Our target is a protein annotated as a plasmid stabilization system component, possibly a single domain of it. The site we are looking at is largely helical, with strand and loop residues alongside, and it mixes charged side chains with aromatic and aliphatic ones.

Here is the target: MARIRWTNEAEKWLRDIHDYIAQDNPIAAQRVISAIYEKAQILKDFPEIGYKHRTEPEGEIRILLYGHYRIAYLIRDKDLIDILGIFHGVMEIDRYLR

Our binder, a 118-residue nanobody, starts as: QVQLQESGGGLVQAGGSLRLSCAASGTTRKFFLMGWYRQAPGKEREFVATITLGGITNYADSVKGRFTISRDNAKNTVYLQMNSLKPEDTAVYYCAVYKIYPGAEEYWGQGTQVTVSS

Modelled complex:
């Protein structure tokens, strides 16, 4: 099965989303972050379930939808998946992916 | 009701500097994303810069190294420091702010004119 690796950038996005929601509802903030993390785990069994976004020399970038959130990930040749970032649908993802 | 007020625009010589401000009123809640966009006559509105609540910034290539976005969360205000201005920077600059939870909401200012003379 594919191995999932969380990049430092992806963890910063999770923190930012958490802190935003937590200003009103800390319990909801933790629930949303846990749900995003849990959703990303399905990529272990179904690495191609997200839609294609673009191809890079390092591999294929795909987007996994979870509600209004977008989990951007990179499939590498050896069944390694890098979580590149977590975005909301209001964001232009290409501005944040190199 | 959220209202945005831009300020700091004006006429400046090429190579000069301006600082734009956009204060949000009608709420004490902080926004997830605050940003600046611009529209020159006859062109589409284009992205300039954004900043998240936690300080993650992003810039259009055309302004990197010259413009700096910042925010003051206590004042619910976003700033754009514009240095080394060029005539190509002439546009109406718009502030935008975004909520993302529980649902997405987007608010725009009315814009402030920046004119850079050669």
């Amino acid at each position: 099965m594919a191995r999932i690796r969380w990049t430092n950038e992806a963890e910063k996005w999770l923190r930012d989303i958490h802190d935003y929601i937590a200003q009103d509802n800390p319990i909801a903030a933790q629930r949303v972050i846990s749900a995003i993390y849990e959703k990303a785990q399905i990529l272990k069994d179904f690495p191609e379930i997200g839609y294609k976004h673009r191809t890079e020399p390092e591999g294929e970038i795909r987007i996994l939808l979870y509600g209004h959130y977008r989990i951007a990930y990179l499939i590498r040749d050896k069944d390694l998946i890098d979580i590149l970032g977590i975005f909301h649908g209001v964001m232009e993802i290409d501005r944040y992916l190199r | 009701q959220v209202q945005l007020q831009e300020s700091g625009g004006g006429l400046v010589q090429a190579g000069g500097s301006l600082r734009l401000s956009c204060a949000a009123s009608g709420t004490t809640r902080k926004f997830f994303l605050m940003g600046w966009y611009r529209q020159a006559p006859g062109k589409e509105r284009e992205f300039v810069a954004t900043i998240t609540l936690g300080g993650i910034t992003n810039y259009a290539d055309s302004v990197k190294g010259r413009f700096t976005i910042s925010r003051d969360n206590a004042k619910n205000t976003v700033y754009l420091q514009m240095n080394s201005l060029k005539p190509e920077d002439t546009a109406v600059y718009y502030c935008a702010v975004y909520k993302i939870y529980p649902g997405a909401e987007e608010y725009w200012g009315q814009g402030t004119q920046v004119t850079v003379s050669s």

Numbering runs sequentially along each chain, with no antibody scheme. Every structure and effect you will meet is computed, and none comes from a binding measurement. Each mutant carries substitutions in the binder and is compared with the working design, the best so far.

## Mutant 1

We begin with p.Ile56Leu and p.Ile100Leu, and the modelled interface deteriorates sharply. In the starting design, Ile56 in CDR2 rests against the target's Lys12 and Trp13, while Ile100 in CDR3 lies against its Tyr20 and His88, hydrogen-bonding to both through the backbone. Leucine only moves a branch point, yet the mutant cannot be placed reliably, so we have no new contacts to inspect.

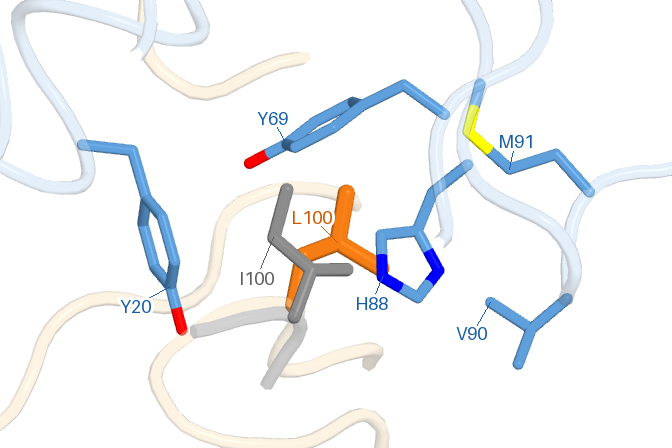
Here is p.Ile100Leu near the target's Tyr20 and His88, with the old side chain gray, the new one orange and target residues blue. Each close-up shows one of several predicted models, with close polar atoms joined by dashes; only those that persist from model to model count as bonds in the text.

## Mutant 2

With p.Thr50Asn and p.Tyr101His, the prediction hardly moves. Asn50 in CDR2 keeps threonine's hydrogen bond to the target's Tyr96. In CDR3, the smaller histidine ring still meets the target's Tyr20 and Ile21, though it no longer reaches Ala28. Each replacement seems to preserve the essential chemistry, and we stay with the starting design.

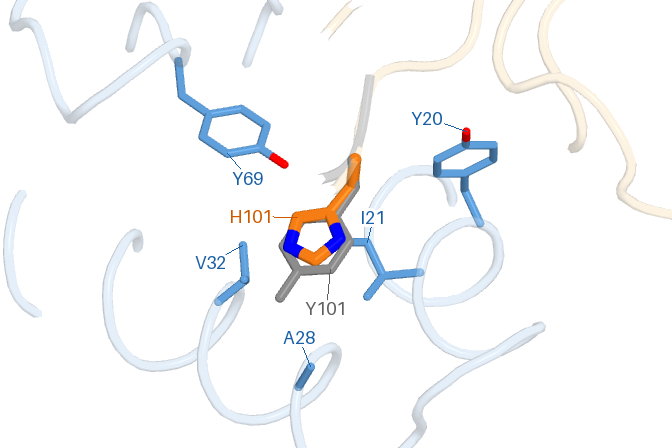
This view shows p.Tyr101His with the target's Tyr20, Ile21 and Ala28.

## Mutant 3

Next is p.Arg29Phe, in CDR1, which is expected to hurt. Arginine lies against the target's Tyr20 and forms a salt bridge with its Asp24. Phenylalanine touches Tyr20 and Gln23 but has no charge to offer. The binder's Tyr101 gains a backbone hydrogen bond to Tyr20, apparently too little to pay for the lost ion pair.

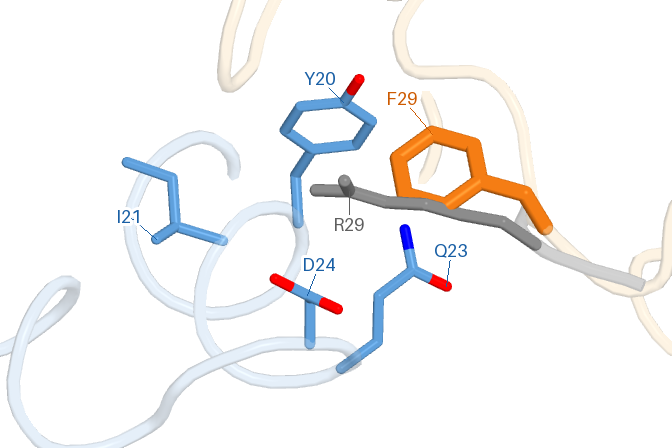
We see p.Arg29Phe beside the target's Tyr20, Gln23 and Asp24.

## Mutant 4

For p.Gly54Leu, in CDR2, the modelled interaction gets stronger. Glycine offers only a backbone hydrogen bond to the target's Asp16. Leucine keeps it and lays a side chain against Arg15 and Asp16, while the binder's neighbouring Leu53 gains its own backbone bond to Asp16. Notice that charged residues also have carbon stems, and covering these probably contributes. This becomes the working design.

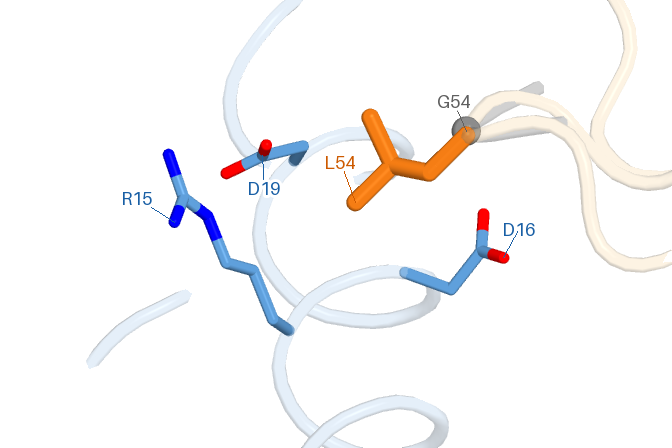
The target's Arg15, Asp16 and Asp19 are drawn around p.Gly54Leu.

## Mutant 5

Combining p.Leu54Asp with p.Tyr101Phe puts the design far behind in the prediction. No dependable pose emerges. Aspartate would bring a negative charge where leucine touches the target's Asp16, so repulsion is plausible. But the ring at 101, previously against the target's Tyr20 and Ile21, also loses its hydroxyl, and we cannot separate the effects.

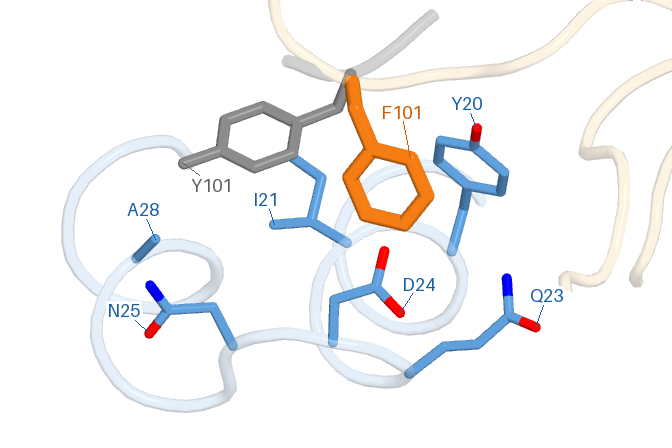
Laid onto the earlier design's pose, p.Tyr101Phe appears with the target's Tyr20, Ile21 and Ala28.

## Mutant 6

The pair p.Ile56Ser and p.Ile100Leu is expected to reduce affinity greatly. Again the binder's position is uncertain. Serine would leave little side chain to cover the target's Lys12 and Trp13, and leucine reshapes the residue facing Tyr20 and His88. Either could matter, and we keep both isoleucines.

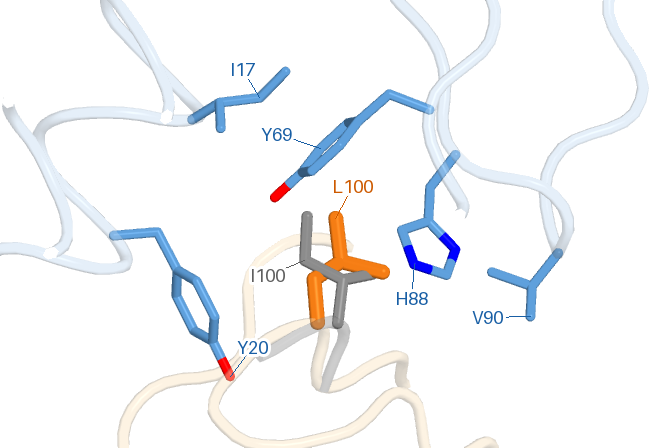
This is p.Ile100Leu among the target's Tyr20, Tyr69, His88 and Val90.

## Mutant 7

Now take p.Lys30Asp with p.Ile56Trp: the modelled interface deteriorates badly, leaving no trustworthy pose. Lys30 in CDR1 had touched the target's Gln23 and bonded to it through the backbone. Aspartate reverses the charge near an acidic stretch of the target, while tryptophan may be too bulky beside its Lys12 and Trp13. Both explanations remain conjecture.

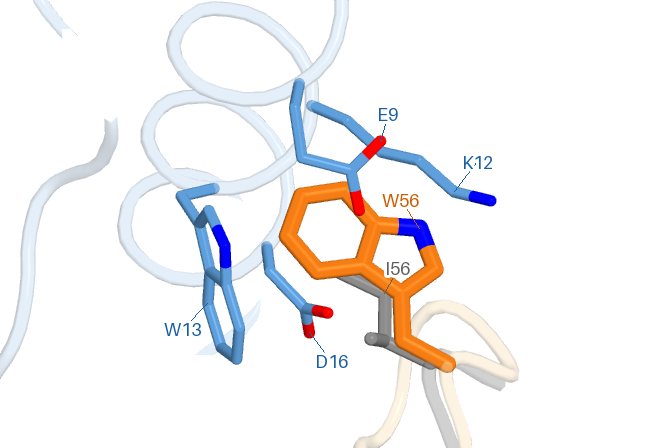
Placed on the earlier design's pose, p.Ile56Trp is shown with the target's Glu9, Lys12, Trp13 and Asp16.

## Mutant 8

Together, p.Lys30Arg and p.Leu53Tyr come out ahead in the prediction. Arg30 keeps the backbone bond to the target's Gln23, without lysine's packing. Tyr53 in CDR2, like leucine, bonds to Asp16 and rests on Asp19 and Tyr20, while the binder's Tyr101 slips off Tyr20. A broad ring may suit that surface, but the contacts do not really explain the gain. Both substitutions join the working design.

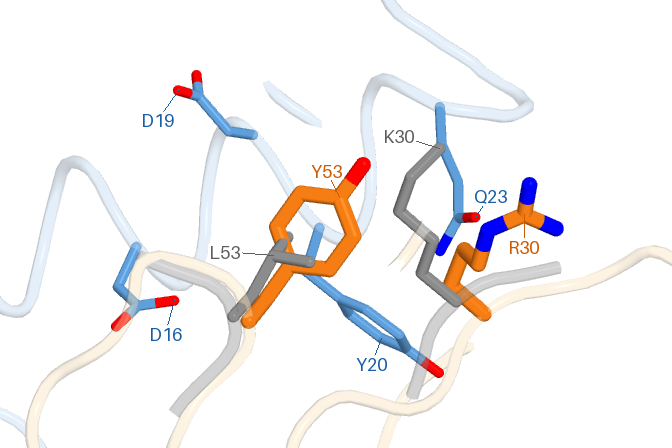
Here p.Leu53Tyr and p.Lys30Arg appear with the target's Asp16, Asp19, Tyr20 and Gln23.

## Mutant 9

With p.Tyr53Leu and p.Leu54Gly, both returns to starting residues, the modelled interaction gets much weaker. Position 53 loses its backbone bond to the target's Asp16, and position 54 stops covering Arg15, Asp16 and Asp19. The binder's Asn58 also loses its packing against the target's Arg95. Some contacts return around Gln23 and Tyr20, but they seem a poor trade for a close-fitting CDR2.

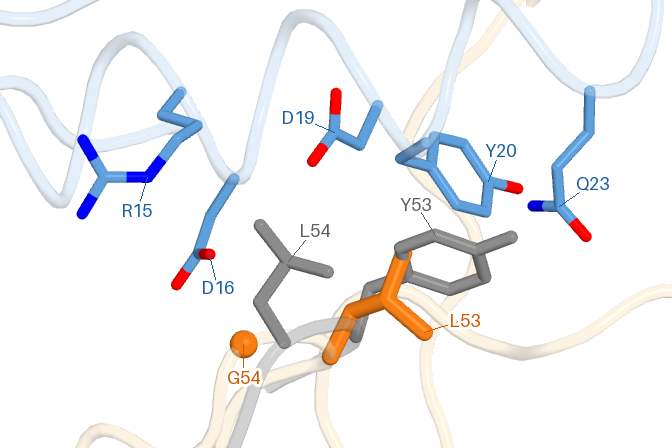
The target's Arg15, Asp16, Asp19 and Tyr20 accompany p.Tyr53Leu and p.Leu54Gly.

## Mutant 10

Making p.Phe32Ser and p.Leu54Ala is expected to hurt severely. Phe32 in CDR1 spans the target's Asp16, Ile17, Tyr20 and Met91, whereas serine reaches only Tyr20. Ala54 holds on to Asp16 but falls short of Arg15 and Asp19. Both substitutions strip away packing, the likely cause, though we cannot apportion the loss.

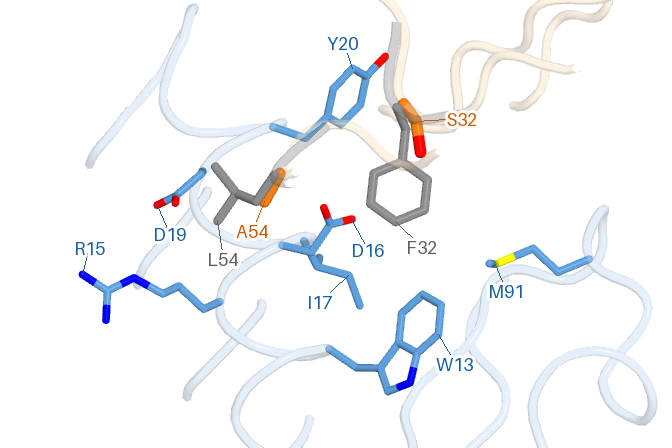
We see p.Phe32Ser and p.Leu54Ala with the target's Arg15, Asp16, Ile17, Asp19, Tyr20 and Met91.

## Mutant 11

On its own, p.Tyr101Leu comes out far behind in the prediction. Tyrosine touches the target's Ile21 and Ala28, and leucine keeps only Ile21. A new hydrogen bond from the binder's framework Tyr37 to the target's Arg95 does not rescue it. Since histidine also misses Ala28 and is tolerated in mutant 2, the missing flat ring is the likelier problem.

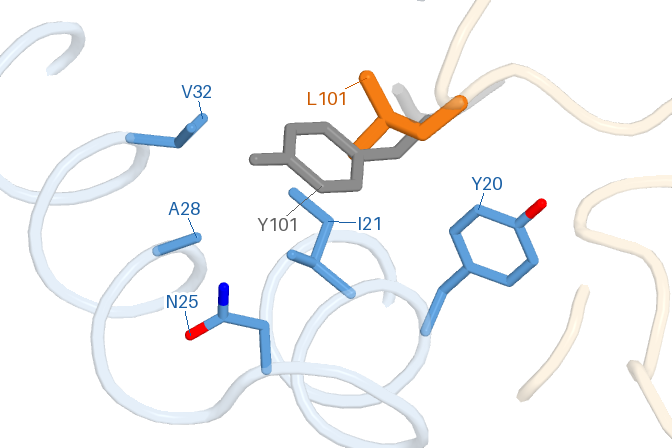
This close-up sets p.Tyr101Leu beside the target's Tyr20, Ile21 and Ala28.

## Mutant 12

The modelled interface deteriorates with p.Phe31Val, in CDR1. Both side chains merely graze the target's Tyr20, and the binder's Tyr53 even gains contact with Gln23, so the contacts leave this unexplained. Phenylalanine might support the loop's shape, and we retain it.

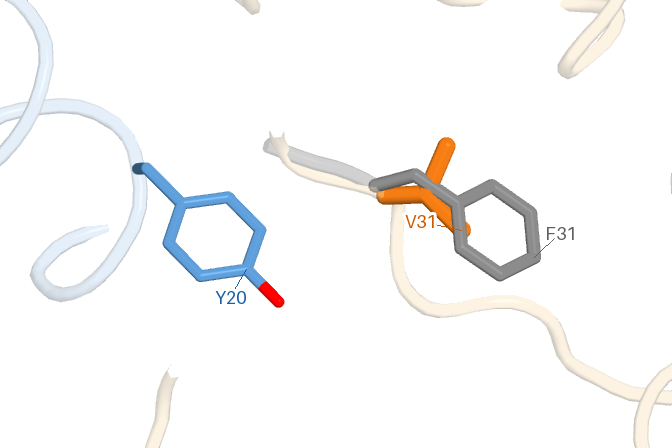
The target's Tyr20 is drawn with p.Phe31Val.

## Mutant 13

Now p.Ile100Leu comes alone, and it is expected to reduce affinity. Leucine keeps the backbone bond to the target's Tyr20 and the contact with His88, but no longer packs against Tyr20. Isoleucine's branch near the backbone seems to fit better. This may account for part of the losses in mutants 1 and 6, though those are larger and arise in earlier designs.

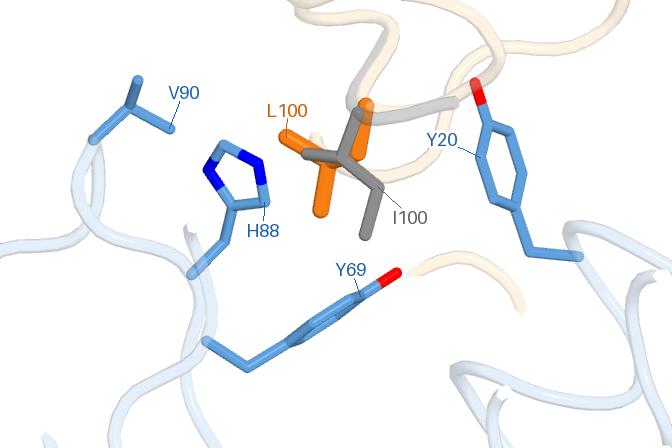
Here p.Ile100Leu is shown with the target's Tyr20, His88 and Val90.

## Mutant 14

For p.Phe32Tyr with p.Ile56Met, the modelled interaction is about as strong as before. Tyr32 covers the target's Asp16, Ile17, Tyr20 and Met91 just as phenylalanine does, and flexible Met56 takes over the contacts with Lys12 and Trp13. The same surfaces stay covered, and the working design stands.

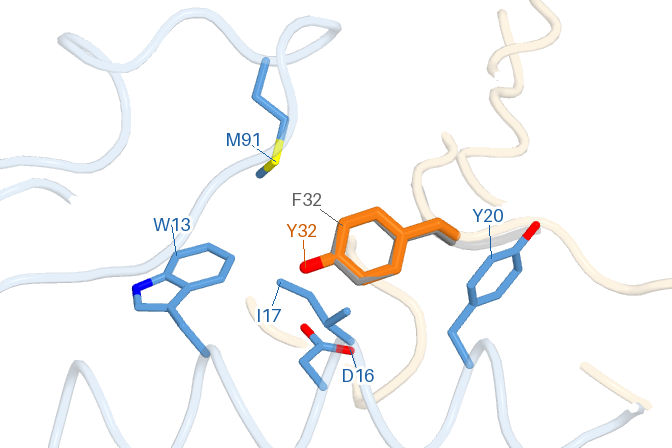
We see p.Phe32Tyr amid the target's Trp13, Asp16, Ile17, Tyr20 and Met91.

## Mutant 15

Introducing p.Ile56Arg and p.Asn58Tyr, both in CDR2, is expected to enhance affinity. Arginine's stem preserves the packing on the target's Lys12 and Trp13, while its charged tip adds salt bridges to Glu9 and Asp16. Tyr58 gives up asparagine's contacts with Arg95, including a bond to its backbone, but keeps Tyr96, meets Trp13 and hydrogen-bonds to Glu9.

Elsewhere, the binder's Arg29, Leu33 and Tyr37 engage the target's Gln23, Met91 and Arg95, respectively. Adding polar partners while keeping the packing plausibly explains the gain. The credit belongs to the pair, and we carry both forward.

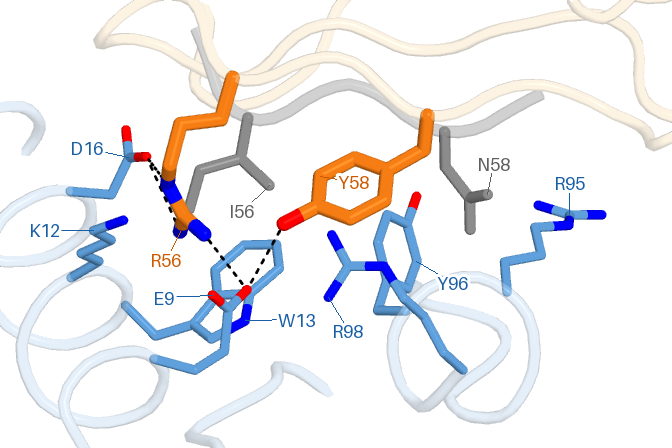
The target's Glu9, Lys12, Trp13, Asp16, Arg95 and Tyr96 surround p.Ile56Arg and p.Asn58Tyr.

## Mutant 16

With p.Arg29Lys and p.Tyr101Trp, the predicted result is essentially level. Lysine keeps the salt bridge to the target's Asp24 but leaves Tyr20 and Gln23. Tryptophan keeps Ile21 and Ala28 and adds Asn25. A positive charge and an aromatic ring both survive, which may be why so little changes. We adopt neither substitution.

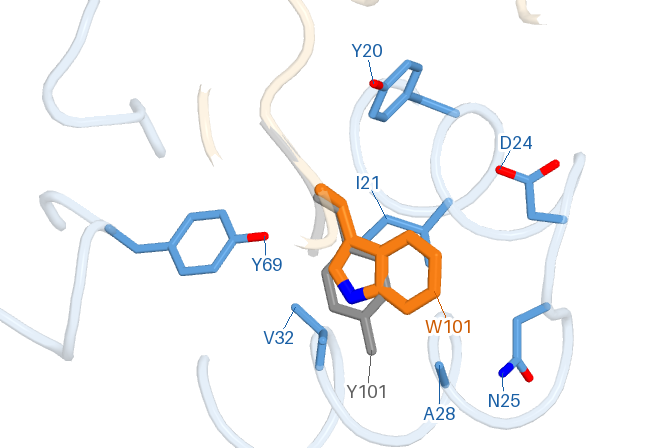
This view shows p.Tyr101Trp with the target's Ile21, Asn25 and Ala28.

## What this target wants

Our best design is mutant 15, carrying p.Lys30Arg, p.Leu53Tyr, p.Gly54Leu, p.Ile56Arg and p.Asn58Tyr. Its interface is confidently modelled, and it comes out far ahead of the start in the prediction.

Its sequence is: QVQLQESGGGLVQAGGSLRLSCAASGTTRRFFLMGWYRQAPGKEREFVATITYLGRTYYADSVKGRFTISRDNAKNTVYLQMNSLKPEDTAVYYCAVYKIYPGAEEYWGQGTQVTVSS

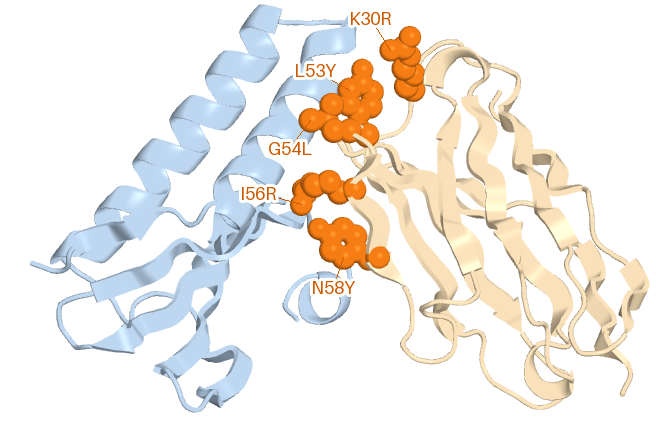
The whole final complex shows the target in pale blue, the binder in pale orange and the side chains that differ from the start as orange spheres.

The predictions favor a binder that covers the target's helical face from Glu9 to Ala28 and answers its acidic residues. In CDR2, that means leucine at 54 over the target's Arg15, Asp16 and Asp19, with tyrosine beside it at 53, a substitution that arrives together with Arg30. It also means Arg56 and Tyr58 as a pair, engaging the target's Glu9, Trp13 and Asp16, and a hydrogen-bonding residue at 50 for its Tyr96.

In CDR1, the models favor a positive charge at 29 facing the target's Asp24, phenylalanine at 31, and an aromatic ring at 32 against its Ile17, Tyr20 and Met91. In CDR3, they prefer isoleucine at 100 against the target's Tyr20 and His88, and a ring at 101 against its Ile21.

The clearest predicted liabilities are phenylalanine at 29, valine at 31, and leucine at 100 or 101. Aspartate at 30 or 54, small residues at 32 or 54, and leucine, serine or tryptophan at 56 also look risky, though those losses all come from paired substitutions.